Side-chain changes in a minibinder designed against a bacterial cupin domain

The target is a bacterial cupin type-2 domain-containing protein. The site is a surface made mostly of β-strands, with exposed backbone edges and a mixture of aromatic, aliphatic and charged side chains. The binder has 74 residues. All structures and binding effects described here come from computation, and none has been measured.

Target sequence: MQMTVMTLQPGEDIGLELRTTTDQFLRVEQGSGIVMMGDSEEDLDFQQRVEDDFAIFIPAGKWHNLRNDSDVPLKLYSIYTPVEHPHGTVHKTREEGILHDHDH

Starting binder sequence: ETFDLDGVRVTVDDPDGDDESILRLSREEALFLLASMRVFLRKFPNKYVATKKELEEFQRENPEEIERELRRLR

Modelled complex:
């Protein structure tokens, strides 16, 4: 399990990024901004404002960016698990996973 | 900077004394949050944002699934 702590100054963003092998989870610690996601780097068709204590779920394979469009620092942290984590490798969780039947 | 907290690798990108913010979560709190978010994404694979209240409500409504995920993370 990895955690990254970041601060974005007003007008900064984390940069357009794609992770192909890990899901990434962000949590806004302080501040506000706009998260953008899409299936291509040129078409980020999902956009939503986020603020204190919001959770952001970035599935593997989604292009994404987060921009601080406010005038105060945006503090956030990310959490992600390597693809070889036993949960993702050994079995899928049947109790909740059956609603959508992902093969993990 | 990067450090390992009981198998949690933490990278700090704010030198201005945010140590208290980074360490505000105990290892157990961080694992519980990760477990909650993994179960949430699995159950709602097309929902990309949750408010604080939505996540707290999910944690209250799904305690067994989150506890099972938490045990897998340990």
């Amino acid at each position: 399990m990895q955690m990254t702590v970041m601060t974005l100054q007003p007008g900064e963003d984390i940069g357009l990024e794609l992770r192909t092998t890990t899901d990434q989870f962000l949590r806004v610690e302080q501040g506000s901004g706009i998260v953008m996601m899409g299936d291509s780097e040129e078409d980020l068709d999902f956009q939503q404002r986020v603020e204190d204590d919001f959770a952001i779920f970035i599935p593997a394979g989604k292009w994404h960016n987060l921009r601080n469009d406010s005038d105060v620092p945006l503090k956030l942290y990310s959490i992600y698990t390597p693809v070889e984590h036993p949960h993702g490798t050994v079995h899928k969780t049947r109790e909740e996973g059956i609603l959508h039947d992902h093969d993990h | 900077e990067t450090f390992d907290l009981d198998g949690v690798r933490v990278t700090v990108d704010d030198p201005d004394g945010d140590d208290e913010s980074i360490l505000r979560l105990s290892r157990e709190e961080a694992l519980f949050l990760l477990a909650s978010m993994r179960v949430f994404l699995r159950k709602f694979p097309n929902k990309y944002v949750a408010t604080k209240k939505e996540l707290e409500e999910f944690q209250r409504e799904n305690p067994e699934e989150i506890e099972r995920e938490l045990r897998r993370l340990r």

In the starting model, the binder's second strand pairs with the target's backbone from Met1 to Val5. Its second helix lies across target Phe25, Phe57, Tyr77 and Ile79, and a following loop runs along target Phe54 to Phe57. Each round makes a change to the working design, the best so far, and is judged against it.

Round 1 introduces A50P into that binder loop, and the variant ranks worse. Ala50 forms a backbone hydrogen bond with target Ala55 and packs against target Phe57. Proline keeps neither interaction and only grazes target Phe54 and Ala55. Its ring removes the amide hydrogen and constrains the backbone, which probably interferes with the pairing. Alanine is retained.

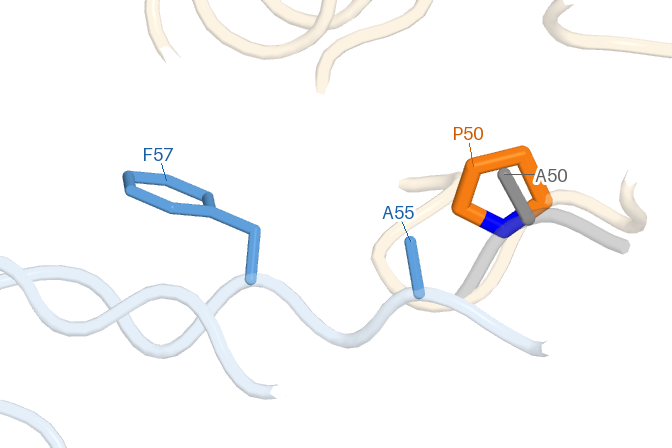
A50P beside target Ala55 and Phe57, with the old side chain in gray, the new one in orange and target residues in blue. These views use one predicted model apiece and draw its polar contacts as dashes; the text counts only contacts that most of the models share.

In round 2, R24H in the binder's first helix leaves the ranking essentially unchanged. Arg24 forms a salt bridge with target Glu29, whereas the shorter, mostly neutral histidine only brushes Glu29 and target Tyr77. The salt bridge therefore appears dispensable, though the working design keeps arginine.

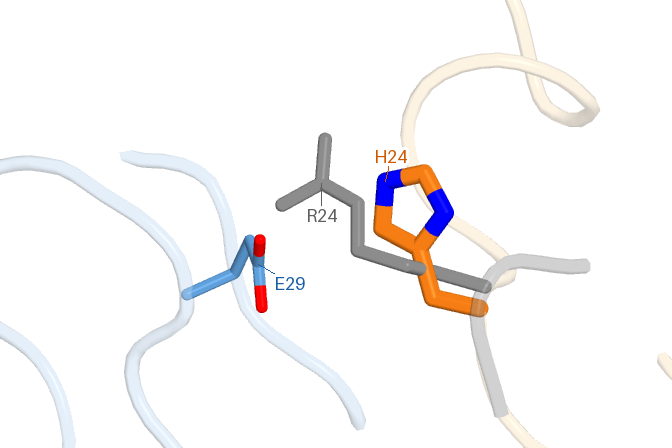
R24H with target Glu29.

Round 3 tests R68V in the binder's fourth helix, and predicted binding stays about the same. Neither side chain makes a lasting contact with the target, consistent with a position outside the interface. Binder Leu41 gains contact with target Pro59 without evident benefit, and the change is not kept.

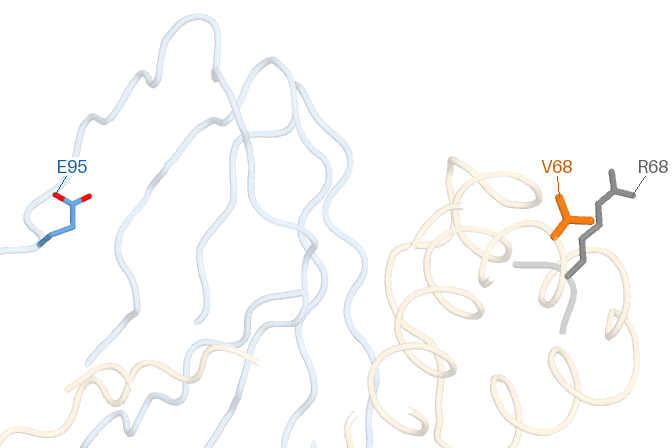
R68V with target Glu95.

With Y48N, in round 4, the binder is predicted to bind more weakly. Tyr48, in the same loop as Ala50, packs against target Met37, Phe46, Pro59 and Lys62 and pairs with the backbone of target Phe57. Asparagine preserves that pairing, adds a hydrogen bond to the same backbone and still touches Met37 and Phe46, but it no longer reaches Pro59 or Lys62. The added polar contact apparently cannot replace the broad surface of the ring, so tyrosine stays.

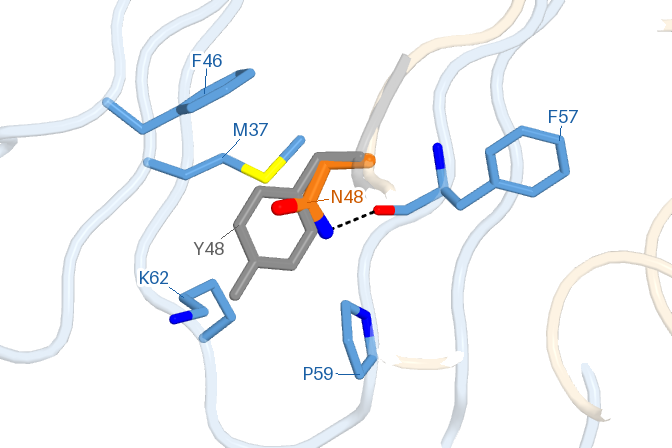
Y48N among target Met37, Phe46, Phe57, Pro59 and Lys62.

Round 5 shortens a side chain in the binder's first helix with I22V, which ranks about level with the working design. Ile22 rests on target Val5; valine loses this contact and makes only a glancing one with target Tyr77. The Val5 contact seems to matter little on its own. Isoleucine remains.

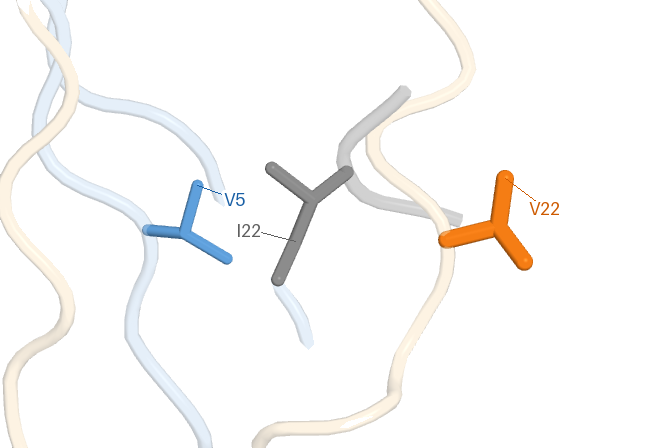
I22V with target Val5.

Round 6 places F40H in the binder's second helix, and the variant is predicted to bind more tightly. Both rings pack against target Phe57, so the direct contact does not explain the gain. Histidine is smaller and more polar, and may suit a partly exposed position better. Elsewhere, binder Arg24 gains a hydrogen bond involving the backbone with target Tyr77 and binder Leu41 reaches target Pro59, while binder Val8 leaves target Met3. F40H enters the working design.

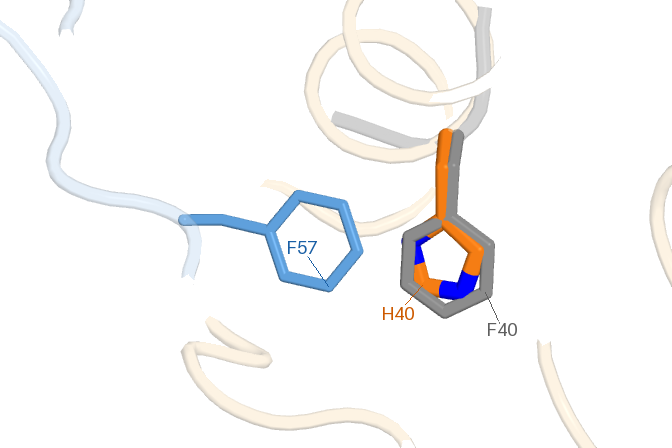
F40H with target Phe57.

In round 7, L55F in the binder's third helix makes no clear difference to the ranking. Leu55 lies only just within reach of target Arg27 and Ala55, while the larger phenylalanine packs against both and against target Phe57. However, binder Leu41 loses its own contact with Phe57, and binder Leu31 leaves target Met1. The gains and losses may cancel, and leucine is kept.

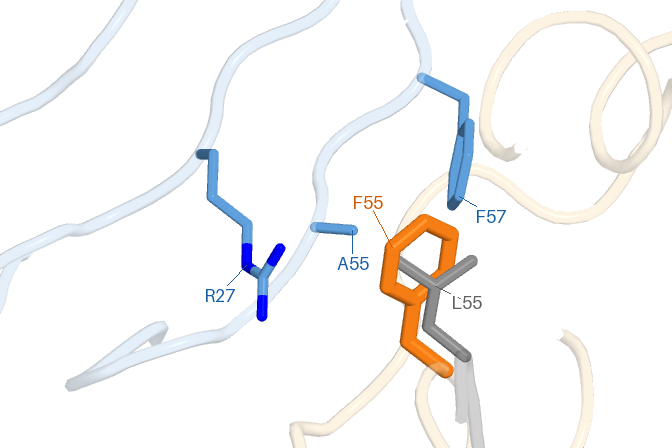
L55F with target Arg27, Ala55 and Phe57.

Round 8 makes A30M in the binder's second helix, and the design ranks much as before. Ala30 touches target Met3, and the longer, flexible methionine extends this to target Met1 and Ile79. Other contacts lapse, including that of binder Thr11 with target Thr4. This nonpolar patch evidently has room for a larger residue but offers no net reward, so alanine stays.

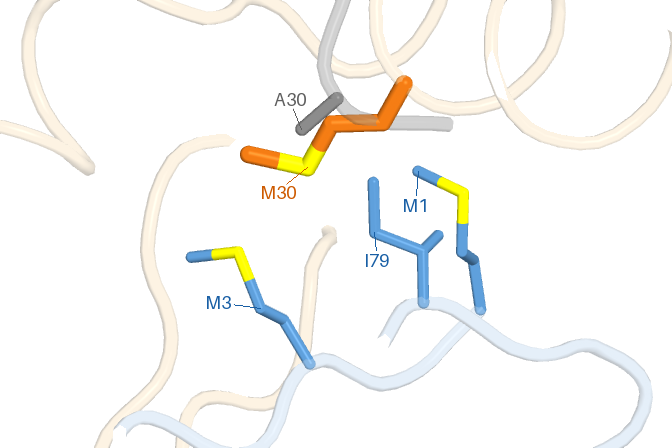
A30M with target Met1, Met3 and Ile79.

R38V, in the same helix, leaves predicted binding about even in round 9. Arginine and valine both pack against target Phe25. This suggests that the aliphatic part of Arg38 supplies the contact and that its charge is not essential here. The change is set aside.

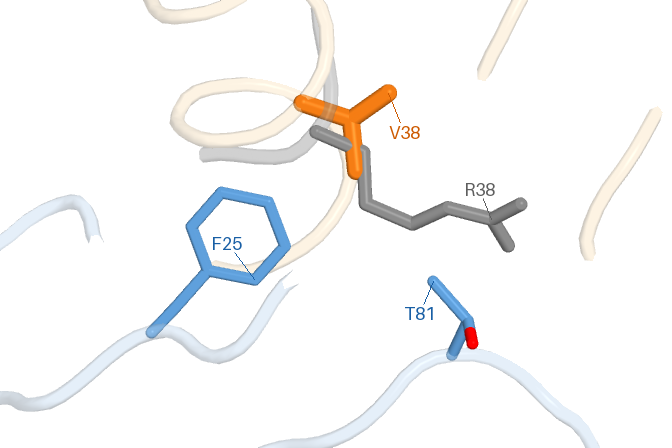
R38V with target Phe25 and Thr81.

Round 10 tries A50V in the binder loop, with no appreciable shift in rank. Valine keeps the backbone hydrogen bond to target Ala55 but loses alanine's packing against target Phe57. A modest increase in size seems tolerable while the backbone remains paired. The working design retains Ala50.

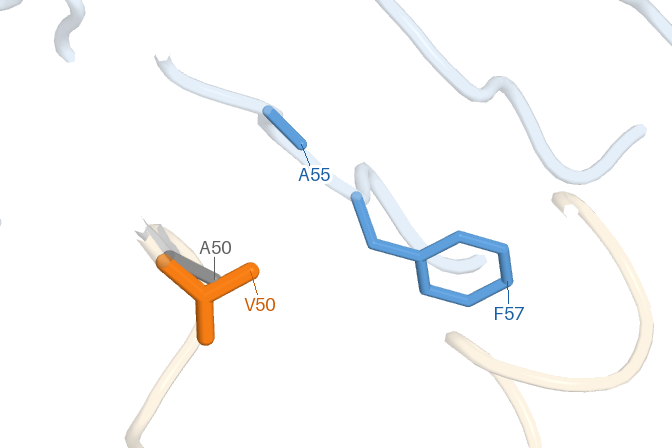
A50V with target Ala55 and Phe57.

Round 11 applies A50P to the design that now carries His40, and it ranks far worse. As in round 1, proline loses both the hydrogen bond to target Ala55 and the packing against target Phe57, leaving only a faint contact with Ala55. A penalty in both backgrounds supports the inference that this position needs a backbone free to pair. Proline is again discarded.

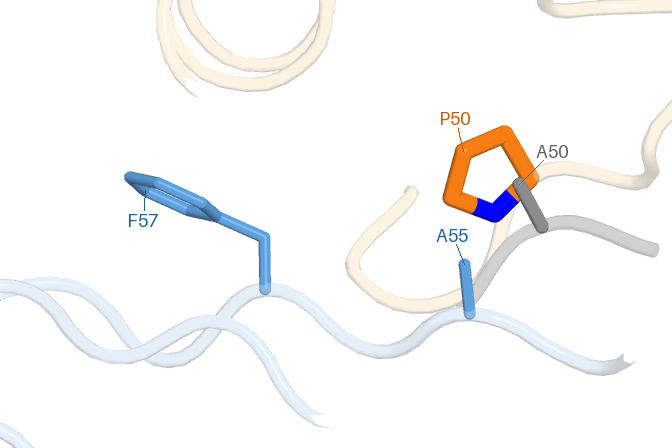
A50P with target Ala55 and Phe57.

In round 12, the A50F variant is predicted to bind far worse. Phenylalanine preserves the backbone hydrogen bond to target Ala55, yet it loses the contact with target Phe57, and binder Leu33 shifts from target Arg27 and Ile79 to Phe25. Valine also gives up Phe57 with no clear penalty, so that loss alone is not the explanation. More likely the ring is too bulky and disturbs how the binder sits. Position 50 seems to need small size as well as backbone pairing, and alanine stays.

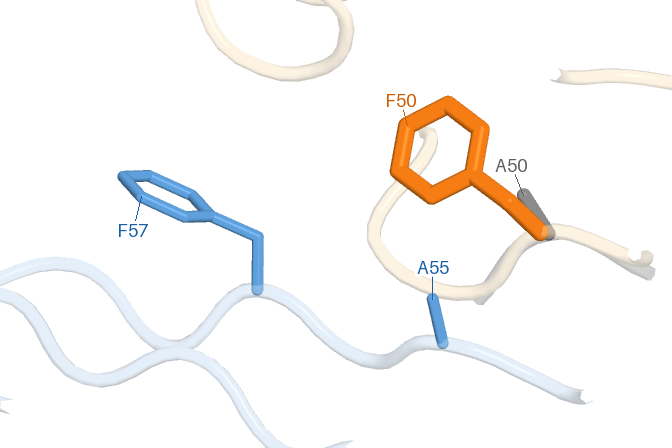
A50F with target Ala55 and Phe57.

Round 13 brings D13A to the binder's second strand, and the ranking holds roughly steady. Like aspartate, alanine pairs with the backbone of target Val5 and packs against target Met6. The carboxylate appears unnecessary, as expected for a residue acting mainly through its backbone. The change is not adopted.

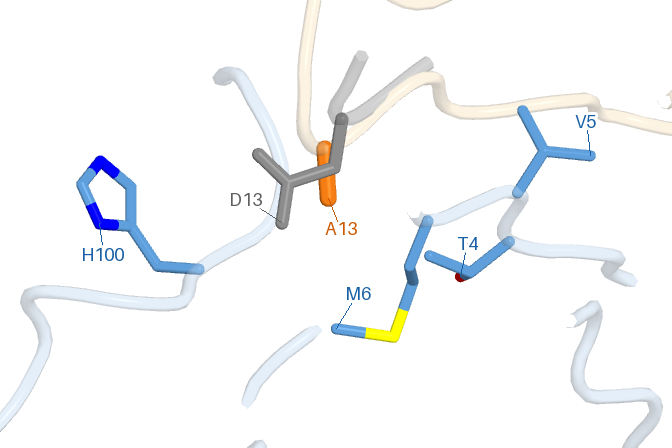
D13A with target Thr4, Val5, Met6 and His100.

Round 14 substitutes L55D in the binder's third helix, and the design is predicted to bind worse. Leucine lightly touches target Arg27 and Ala55. Aspartate only skims Arg27 and forms no salt bridge with it, while binder Leu41 loses contact with target Phe57. A short, charged side chain is probably a poor substitute for leucine's nonpolar bulk, whether that bulk serves the interface or the binder's own fold. Leu55 remains.

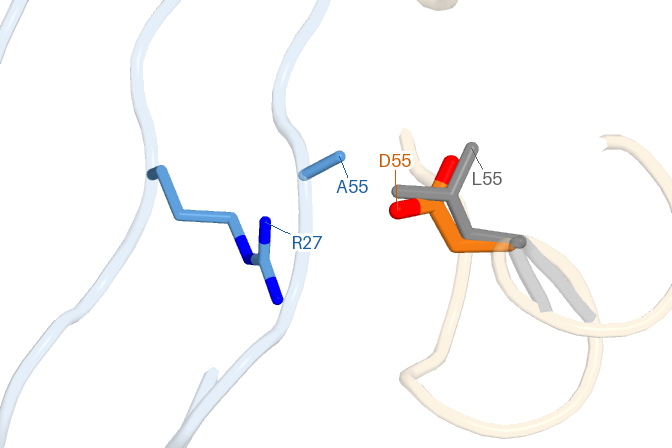
L55D with target Arg27 and Ala55.

In round 15, D19L in the binder's first helix ranks better. Neither residue has a persistent contact with the target, so the effect is presumably indirect. Leucine favors a helix more than aspartate does and removes a charge from an acidic stretch, either of which could reposition its neighbors. In the new model, binder Asp13 pairs with the backbone of target Thr7, binder Asp14 forms a salt bridge with target Lys75, and binder Ile22 packs against target Tyr77. Binder Arg24 gives up its bonds to target Glu29 and Tyr77. D19L joins F40H in the working design.

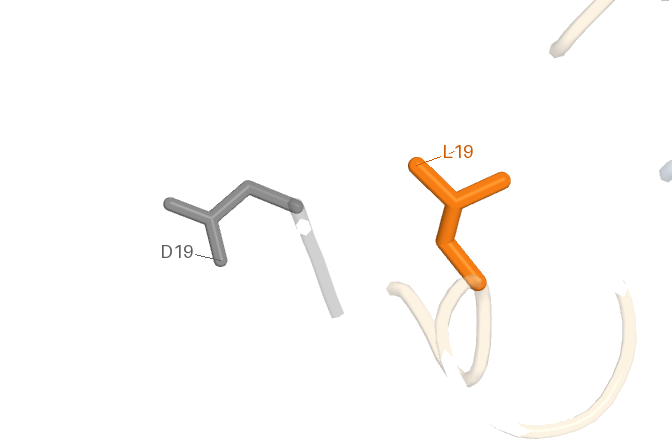
D19L, shown with the old binder laid onto the new pose and no target residue near enough to be drawn.

With L55T in the binder's third helix, round 16 yields a design predicted to bind more weakly. In the current working design Leu55 packs against target Phe25, whereas threonine loses this contact and scarcely reaches target Ala55. Threonine is smaller, polar and less suited to a helix. Taken with the tolerated phenylalanine and the unfavorable aspartate, this points to a preference for a large hydrophobic residue. Leucine is retained.

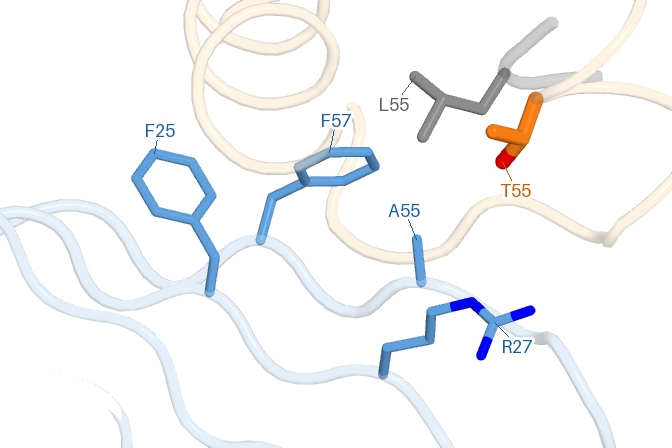
L55T with target Phe25, Arg27, Ala55 and Phe57.

Round 17 makes R9T in the binder's second strand, and predicted binding is about unchanged. Both residues pair with the backbone of target Met1 and Met3 and pack against target Gln2. Threonine suits a β-strand and preserves these interactions, so arginine's length and charge seem to add little. The change is not carried forward.

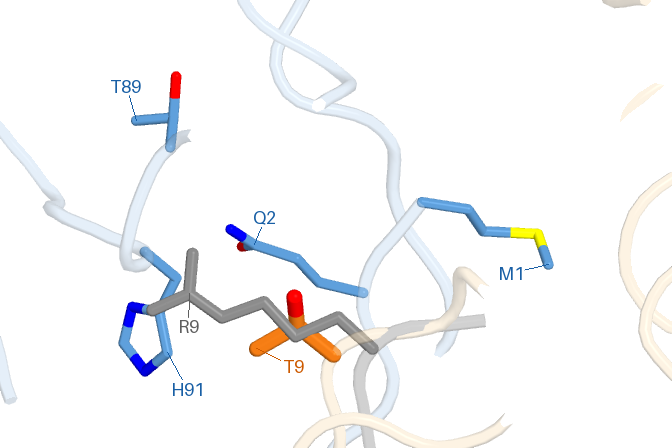
R9T with target Met1, Gln2, Thr89 and His91.

The best design overall is the starting binder with D19L/F40H. It ranks far better than the start, and its interface is predicted with confidence.

Final binder sequence: ETFDLDGVRVTVDDPDGDLESILRLSREEALFLLASMRVHLRKFPNKYVATKKELEEFQRENPEEIERELRRLR

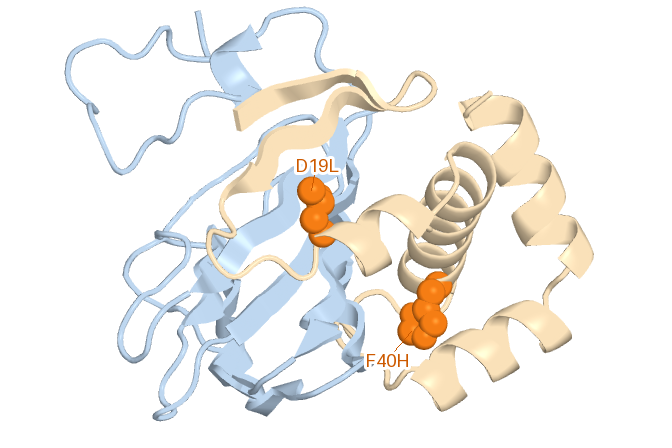
The final complex, with the target in pale blue, the binder in pale orange and the side chains changed by D19L/F40H as orange spheres.

For this target, the predictions favor a binder that pairs with backbone on both sides of a hydrophobic face. Binder positions 9, 11 and 13 follow the target strand from Met1 to Thr7, and the side chains tested at 9 and 13 matter little. On the other side, binder positions 48, 50 and 52 pair with target Phe57, Ala55 and Asp53. Between them, binder Ile22, Leu25, Leu33, Leu34, Met37 and Leu41 cover target Met1, Met3, Phe25, Phe57, Tyr77 and Ile79, although most of these binder residues are untested.

The preferred side chains are a broad one such as tyrosine at binder position 48, a small one such as alanine or valine at 50, and a large hydrophobic one at 55. Histidine is favored over phenylalanine at 40, and leucine over aspartate at 19, away from direct contact. The predictions argue against proline or a bulky ring at 50, asparagine at 48, and short polar or charged residues at 55. Extra packing at 30 or 55 brings no predicted gain, and the arginine charges at 9, 24, 38 and 68 each appear optional in the designs where they are tested.